User: The target is a winged helix-turn-helix transcriptional regulator from Pseudomonadota.

Target sequence: MHKNADKATDLLKALASRNRLLILCHLLDGEKTVGELAGLLELRHAAASQQLSLLRKDGLVTGRRDKQTIYYSLASDEAEQVLAVLHKGFCEPPKKKNRKSGNPRAKPFPCFPV

Starting nanobody, numbered sequentially along the chain: QVQLVESGGGLVQAGGSLRLSCVVSGSDFRIIRAGWYRQAPGKQRELVAAIFSGGTTRYVDSVKGRFTISKDNAKKTVYLQMNSLKPEDTADYFCNLLIRRGGAEHVWGQGTQVTVSS

Here is the predicted structure of the unmutated complex.
């Protein structure tokens, strides 16, 4: 059984969403509530909550309850390592590499936090 | 079971330094993230600094440039070097692990008091 390949595939599928990727990147900076994440991503609260529910089911985030508030944390060291590679590749200053400019279909990969 | 023992707190004058240590014991888990939280009287507990297993570090803005989190895997110890201390840094400081043992869970130490006098 190739259970490790299935786990890696599930991670990559979870990361293949702009909103989920950005949520995980913001959680690298520390804990966030659903309201904080909604504000950072300019999402409705319900939409952010839905994304967090998906991430929790995949084991990528966990919640810590403090009274009436849940603080979400990144809960996967594999995800952290992939995010670190992505940050290095897209968010660090270029090493004498031409930056793409005028590419109308490419969005800049957001740096965490920008 | 997983246990965390903090040390290094105390009374220090503003501008001074302290180094907190957190010794981790136990087996059969994987550390996702280690961190230091603090809680002043009447305030919510806040994350101060974190270090992920891959080495990435993060800090709350109020301590950036003054505090440094590090780890020594051989000694199973997490450190918080606190420089240029201010009275507003006065709090109970708690070591925290986020571990994976099946699901993800938080493990807490009992805390160590840091008091910064003006």
């Amino acid at each position: 059984m190739h259970k490790n390949a299935d786990k890696a595939t599930d991670l990559l599928k979870a990361l293949a969403s702009r909103n989920r990727l950005l949520i995980l990147c913001h959680l690298l900076d520390g804990e966030k509530t659903v309201g904080e994440l909604a504000g950072l991503l300019e999402l409705r609260h319900a939409a952010a909550s839905q994304q967090l529910s998906l991430l929790r089911k995949d084991g990528l985030v966990t919640g810590r309850r403090d009274k009436q508030t849940i603080y979400y944390s990144l809960a996967s060291d594999e995800a952290e390592q992939v995010l670190a590679v992505l940050h290095k590749g897209f968010c660090e200053p270029p090493k004498k590499k031409n930056r793409k400019s005028g590419n109308p279909r490419a969005k800049p990969f957001p740096c965490f936090p920008v | 079971q997983v246990q965390l023992v903090e040390s290094g707190g105390g009374l220090v004058q503003a501008g001074g330094s302290l180094r907190l240590s957190c010794v981790v014991s136990g087996s059969d888990f994987r550390i996702i993230r280690a961190g230091w939280y603090r809680q002043a009287p009447g305030k919510q507990r806040e994350l101060v600094a974190a270090i992920f297993s891959g080495g990435t570090t993060r800090y709350v803005d109020s301590v950036k440039g003054r505090f440094t989190i590090s780890k020594d895997n051989a000694k199973k110890t997490v450190y918080l070097q606190m420089n240029s201390l201010k009275p507003e840094d006065t709090a109970d400081y708690f070591c925290n692990l986020l571990i994976r043992r099946g699901g993800a869970e938080h493990v807490w130490g009992q805390g160590t008091q840091v008091t910064v006098s003006s």

Advisor: All structures and binding effects here are computed, not measured, so they may be mistaken.

User: What is the expected binding outcome of the first round, R30N, I32N and L98T in the nanobody?

Advisor: Probably greatly diminished binding. In the starting design, our baseline, binder R30 forms salt bridges with target D77 and E78, binder I32 rests on target A75, S76 and D77, and binder L98 lies against target T62 and A75. The variant cannot be placed reliably. Losing a charge and two hydrophobic side chains may explain this, though their effects cannot be separated.

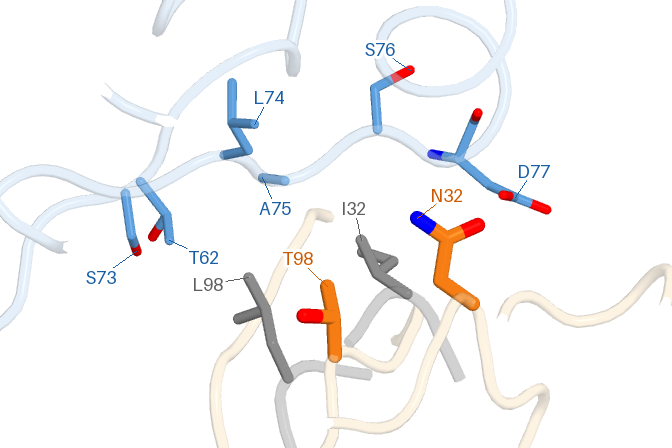
I32N and L98T near target T62, A75 and D77, with old side chains gray, new ones orange and target residues blue. The close-ups each come from a single predicted structure, whose polar contacts are dashed; the text follows the consensus of the predictions, so the two can differ.

User: Good or bad for binding: R100L?

Advisor: Very bad, by prediction. Binder R100, in CDR3, hydrogen-bonds to the backbone of target G59 and A75. A leucine side chain cannot do that, and no dependable binding pose emerges, suggesting that these bonds help anchor the loop.

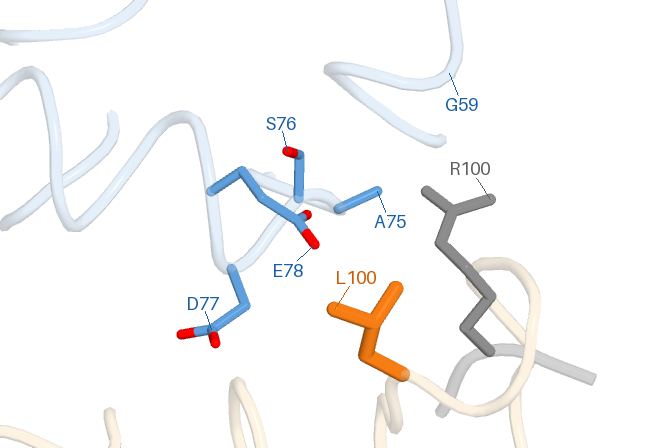
R100L beside target G59, A75 and D77.

User: Is R30I with F52M and R58Y an upgrade?

Advisor: No, a large predicted downgrade. Besides removing binder R30's salt bridges, this alters CDR2, where F52 sits against target L74 and E80, and R58 against target L28. The new contacts are uncertain, and no single mutation can be blamed.

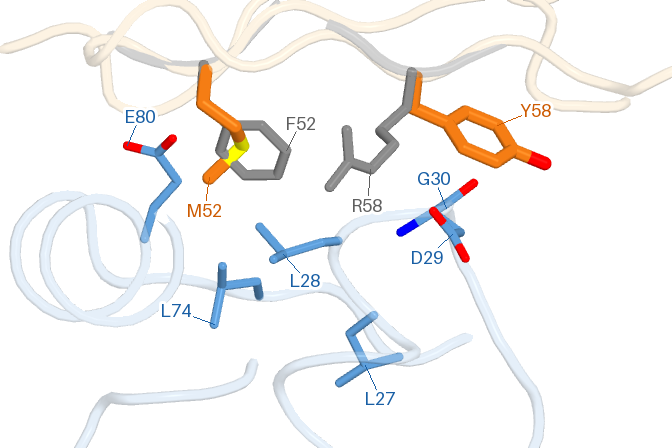
R58Y and F52M, overlaid on the baseline pose, near target L28, L74 and E80.

User: Does the H106N variant lose affinity for the target?

Advisor: Yes, it is predicted to lose affinity. Binder H106, in CDR3, only grazes target T62, R64 and S73, yet with asparagine there the model finds no convincing pose. Such faint contacts do not explain the loss.

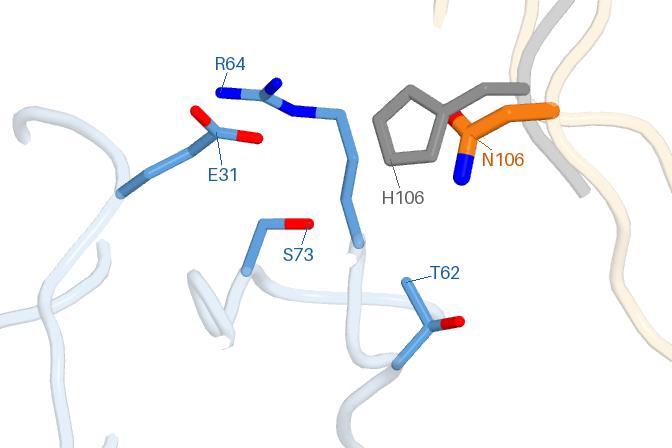
H106N beside target T62, R64 and S73.

User: Do R30L, I32T and F52L disrupt the binder's association with the target?

Advisor: Yes, the modelled association is severely disrupted, leaving no reliable pose. Leucine cannot reproduce binder R30's pairing with target D77 and E78. Threonine offers less hydrophobic surface to target A75, and the binder's ring against target L74 is gone. Any of these could contribute.

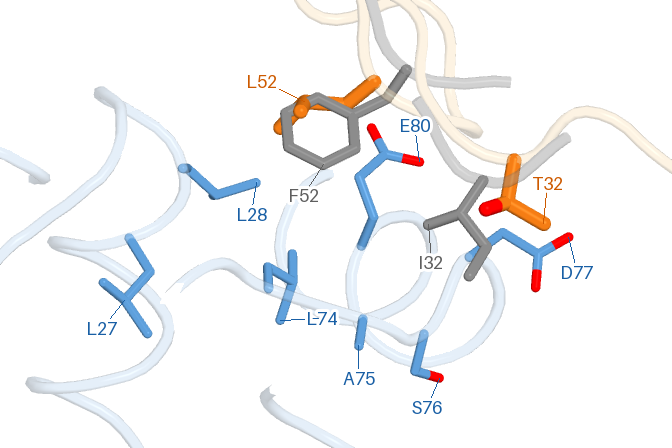
F52L and I32T, overlaid on the baseline pose, near target L74, A75 and D77.

User: Gain, loss or no change from S53D?

Advisor: Essentially no change in predicted binding, so the baseline stays. Either residue at this CDR2 position only brushes target D77, but the pose shifts. Binder R33 gains hydrogen bonds to target S73 and the L74 backbone, and binder Y37 meets target R64. Meanwhile, binder R30 loses its salt bridge to target D77, and binder I32 and R100 let go of target A75. These changes appear to cancel.

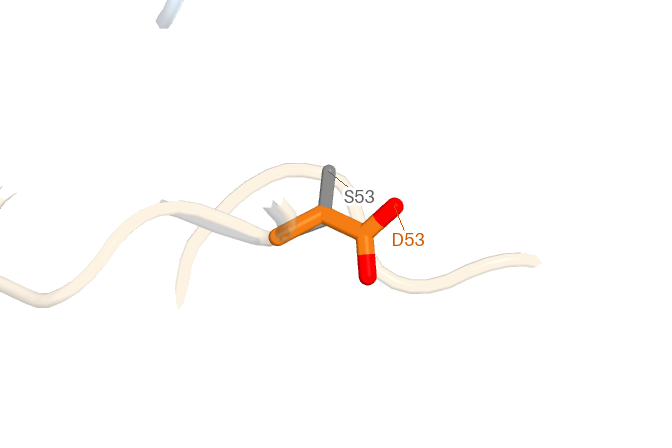
S53D, with the earlier binder overlaid on the new pose.

User: What is the expected binding outcome of R33N, S53R and T56H?

Advisor: Probably much weaker binding. Binder R33 and S53 make only glancing contact with target S73 and D77, respectively, while binder T56 presses against target E80 and hydrogen-bonds to it. Disturbing that bond is one possible cause, but the variant has no trustworthy pose to inspect.

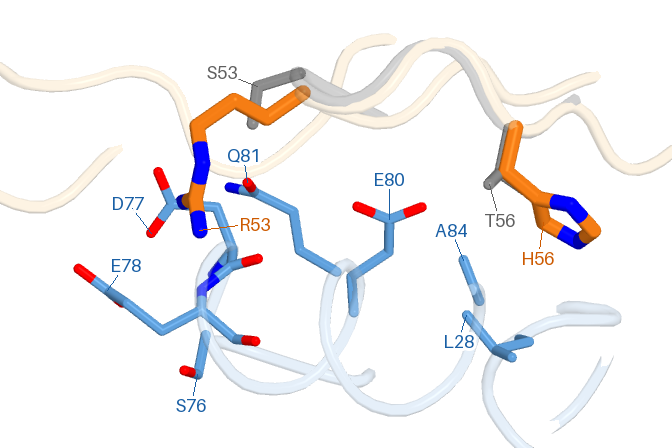
T56H and S53R, overlaid on the baseline pose, near target D77, E80 and Q81.

User: Good or bad for binding: R33K with L98K?

Advisor: Predicted to be very bad, with no settled pose. R33K keeps the charge beside target S73, whereas L98K puts a charge where leucine covered target T62 and A75. Burying lysine without an acidic partner is generally costly, although this round does not isolate that effect.

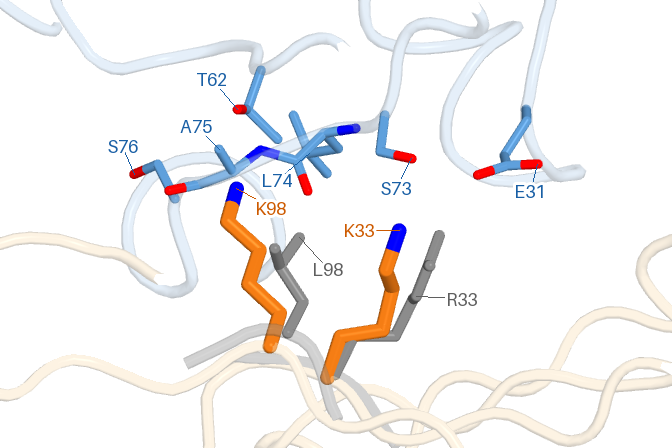
L98K and R33K, overlaid on the baseline pose, near target T62, S73 and A75.

User: Is R58Y alone an upgrade?

Advisor: Yes, a large predicted upgrade, and it becomes the baseline. Arginine leaned on target L28, while tyrosine lies against target D29 and G30. Its flat ring may suit this loop, where glycine leaves the backbone accessible. Elsewhere, binder R33 gains a hydrogen bond to target S73, binder Y37 reaches target R64, and the binder's G54 backbone bonds to target E80. The earlier loss involving R58Y therefore probably came from R30I, F52M or their combination with it.

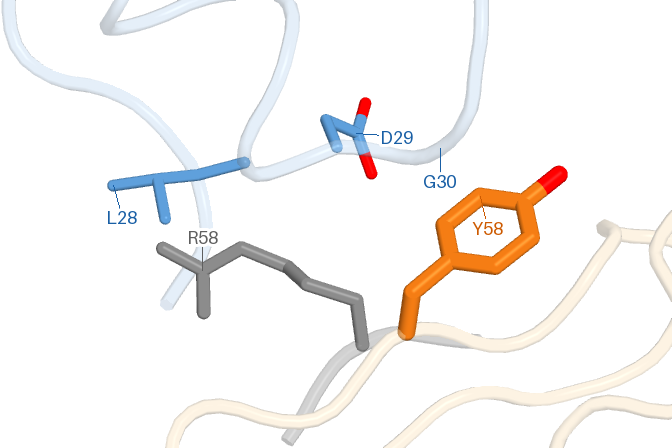
R58Y beside target L28, D29 and G30.

User: Does the variant with G54M and G55L lose affinity?

Advisor: Yes, predicted affinity falls sharply. Binder G54 offered a backbone hydrogen bond to target E80, whereas methionine packs against target E80 and Q81. Binder position 55 hardly reaches the target with either residue, and binder T56 loses its backbone bond and packing with target E80. Two bulky replacements for flexible glycines may distort this CDR2 turn.

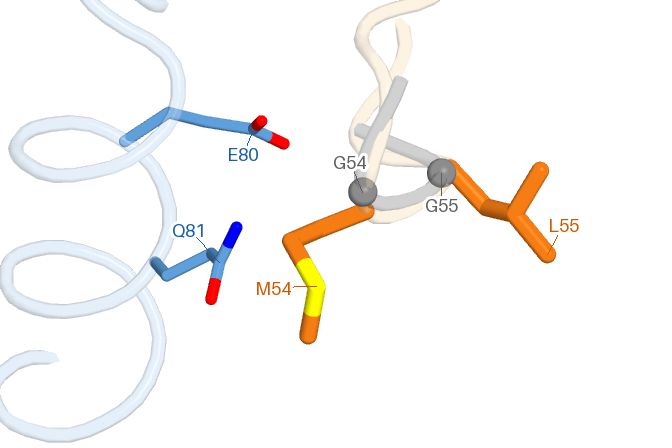
G54M and G55L beside target E80 and Q81.

User: Do F52W, L98R and H106N disrupt association?

Advisor: Yes, severely, according to the prediction. In the baseline, binder F52 contacts target L28, L74 and E80, binder L98 covers target T62 and A75, and binder H106 now rests on target R64. The variant's placement is unresolved. H106N was unfavorable alone, and a charge at binder position 98 may add to the cost, so this says little about tryptophan.

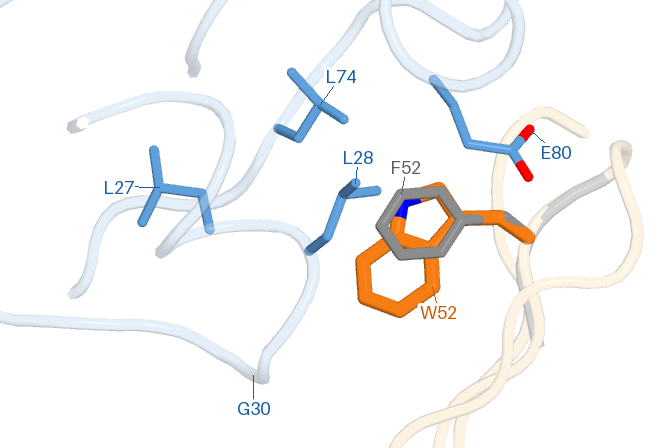
F52W, overlaid on the baseline pose, near target L28, L74 and E80.

User: Gain, loss or no change from I32L, R33K and F52I?

Advisor: A large predicted loss, without a credible pose. The mutations reshape the side chain against target A75, S76 and D77, replace the arginine bonded to target S73, and remove the ring against target L28 and L74. Preserving charge and hydrophobicity is apparently not enough when shapes change.

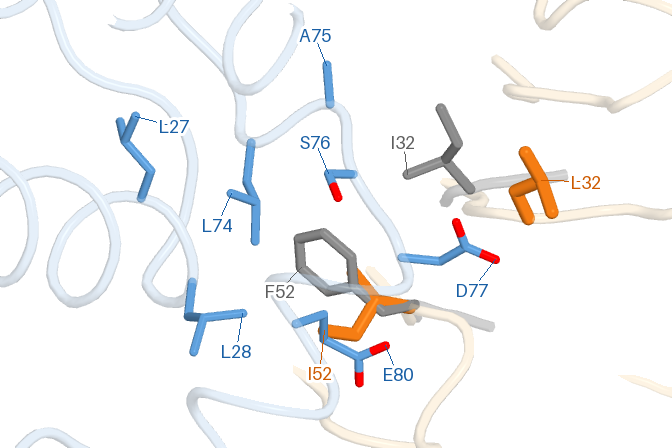
F52I and I32L, overlaid on the baseline pose, near target L28, L74 and A75.

User: What is the expected binding outcome of F52W with T56R?

Advisor: Probably improved binding, and both join the baseline. Binder W52 keeps phenylalanine's contacts with target L28, L74 and E80, using a larger ring system. Binder R56 gives up threonine's hydrogen bonds to target E80, bonds to the target's L28 backbone, and packs against both residues. Binder R100 gains a bond to the target's G59 backbone, while binder G54 loses its bond to target E80. Broader packing or a positive charge near acidic residues could help, but neither mutation is tested alone.

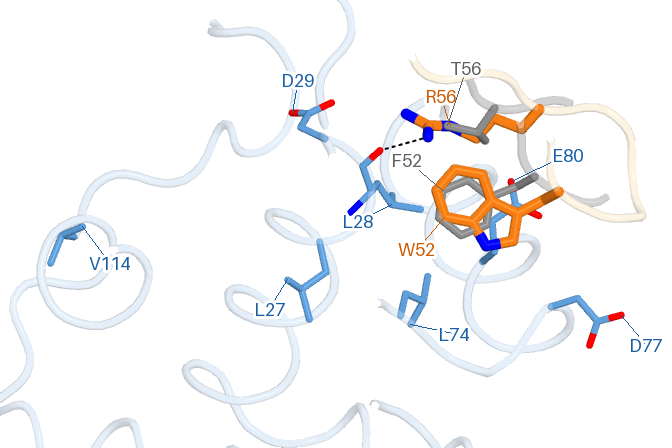
F52W and T56R beside target L28, L74 and E80.

User: Good or bad for binding: W52H, Y58H and G103D?

Advisor: Very bad in the prediction. Binder H52 hydrogen-bonds to target E80 but lacks tryptophan's packing against target L28 and L74. Binder H58 stays on target D29 and G30, adding a bond to the D29 backbone. Binder position 103 has no lasting contact before or after, and binder I32 slips off target S76. The new polar bonds may be poor compensation for lost hydrophobic contact, though the added negative charge could also matter.

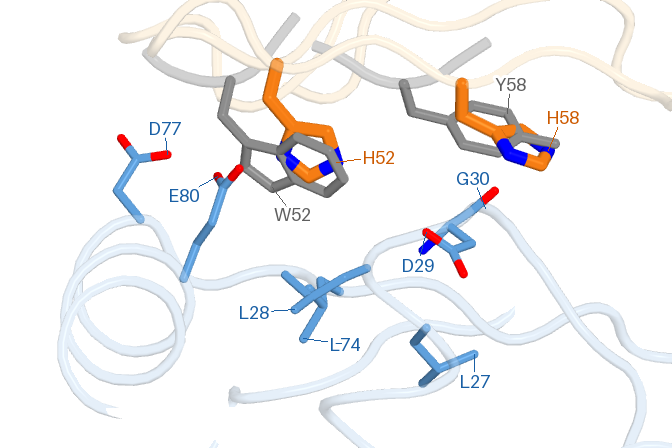
W52H and Y58H beside target L28, D29, G30, L74 and E80.

User: Is L98Y with A104M an upgrade?

Advisor: No, a steep downgrade is predicted. Binder L98 sits against target T62 and A75, which binder A104 only skims. Enlarging both CDR3 residues may overcrowd that patch, but the pose is too uncertain to confirm it.

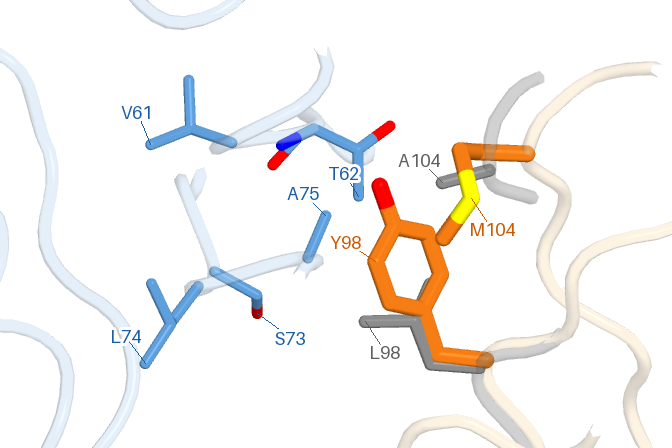
L98Y and A104M, overlaid on the baseline pose, near target T62 and A75.

User: Does the variant with G54S, L98I and A104P lose affinity?

Advisor: No, it gains predicted affinity, and all three are carried forward. Binder G54 had no persistent contact in this baseline, whereas serine hydrogen-bonds to target E80 and touches target Q81. Binder I98 retains leucine's contacts with target T62 and A75. Where alanine scarcely reached, binder P104 lies against target G59, T62 and A75, with a backbone hydrogen bond to T62. Proline may also stiffen CDR3, but the credit belongs to the set.

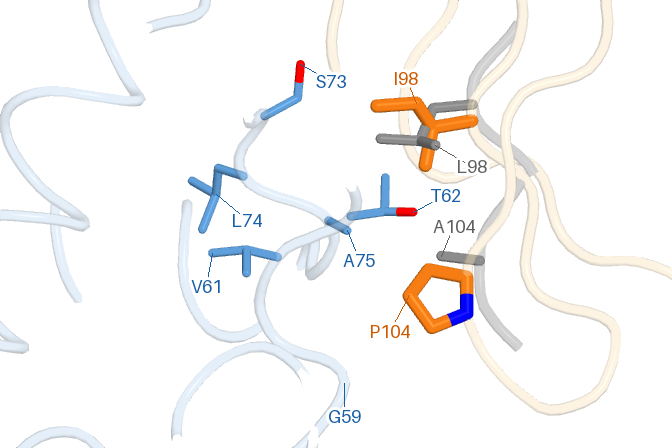
L98I and A104P beside target G59, T62 and A75.

User: Do I31K, S54A and H106K disrupt association?

Advisor: Yes, major disruption is predicted, with no clear pose. Binder I31 had only marginal contact with target D77. Alanine removes the hydroxyl available to target E80, and lysine brings a positive charge to where binder H106 met target R64. A lost bond and charge repulsion are plausible causes, neither of them isolated.

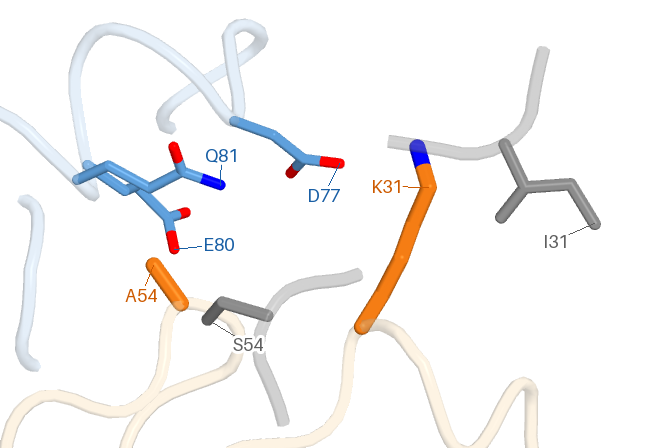
S54A and I31K beside target D77, E80 and Q81.

User: Which design is best overall, and what does this target want from a binder?

Advisor: The best carries F52W, G54S, T56R, R58Y, L98I and A104P. It is predicted to bind far better than the start, with a confidently modelled interface.

Its sequence: QVQLVESGGGLVQAGGSLRLSCVVSGSDFRIIRAGWYRQAPGKQRELVAAIWSSGRTYYVDSVKGRFTISKDNAKKTVYLQMNSLKPEDTADYFCNLIIRRGGPEHVWGQGTQVTVSS

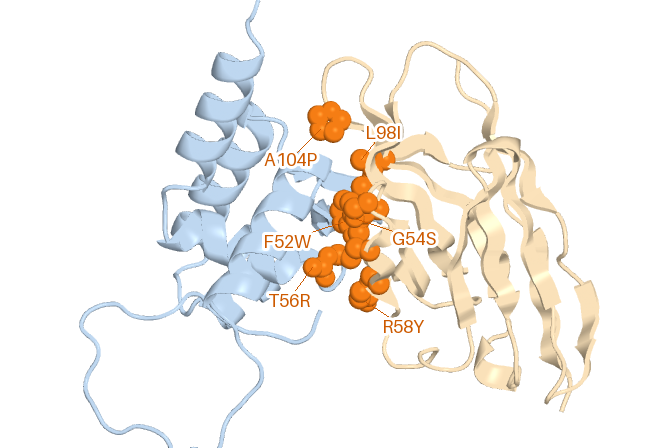
The final complex, with the target pale blue, the binder pale orange and side chains that differ from the start as orange spheres.

The predictions favor positive charges and hydrogen-bond donors facing the target's acidic helix. Binder R30 pairs with target D77 and E78, and binder R56 now forms a salt bridge with target E80. The binder's small S53 and S54 bond to target D77 and E80, respectively.

Nearby, they favor large aromatics, with binder W52 against target L74 and binder Y58 against target D29 and G30. R58Y is the only gain traced to a single mutation. Around target A75, compact hydrophobic residues fare best: binder I32, I98 and P104. Binder R100, bonded to the target backbone, and binder H106, against target R64, are worth keeping, since changing either alone weakens predicted binding. The framework also contributes, notably binder Y37 against target E31 and R64, and binder W108 against target R64.

The predictions discourage removing the charge at binder position 30, shrinking the aromatic at 52, adding bulk at both 54 and 55, and putting polar, charged or large residues at 98. Those warnings come from combined mutations, so each is less certain on its own.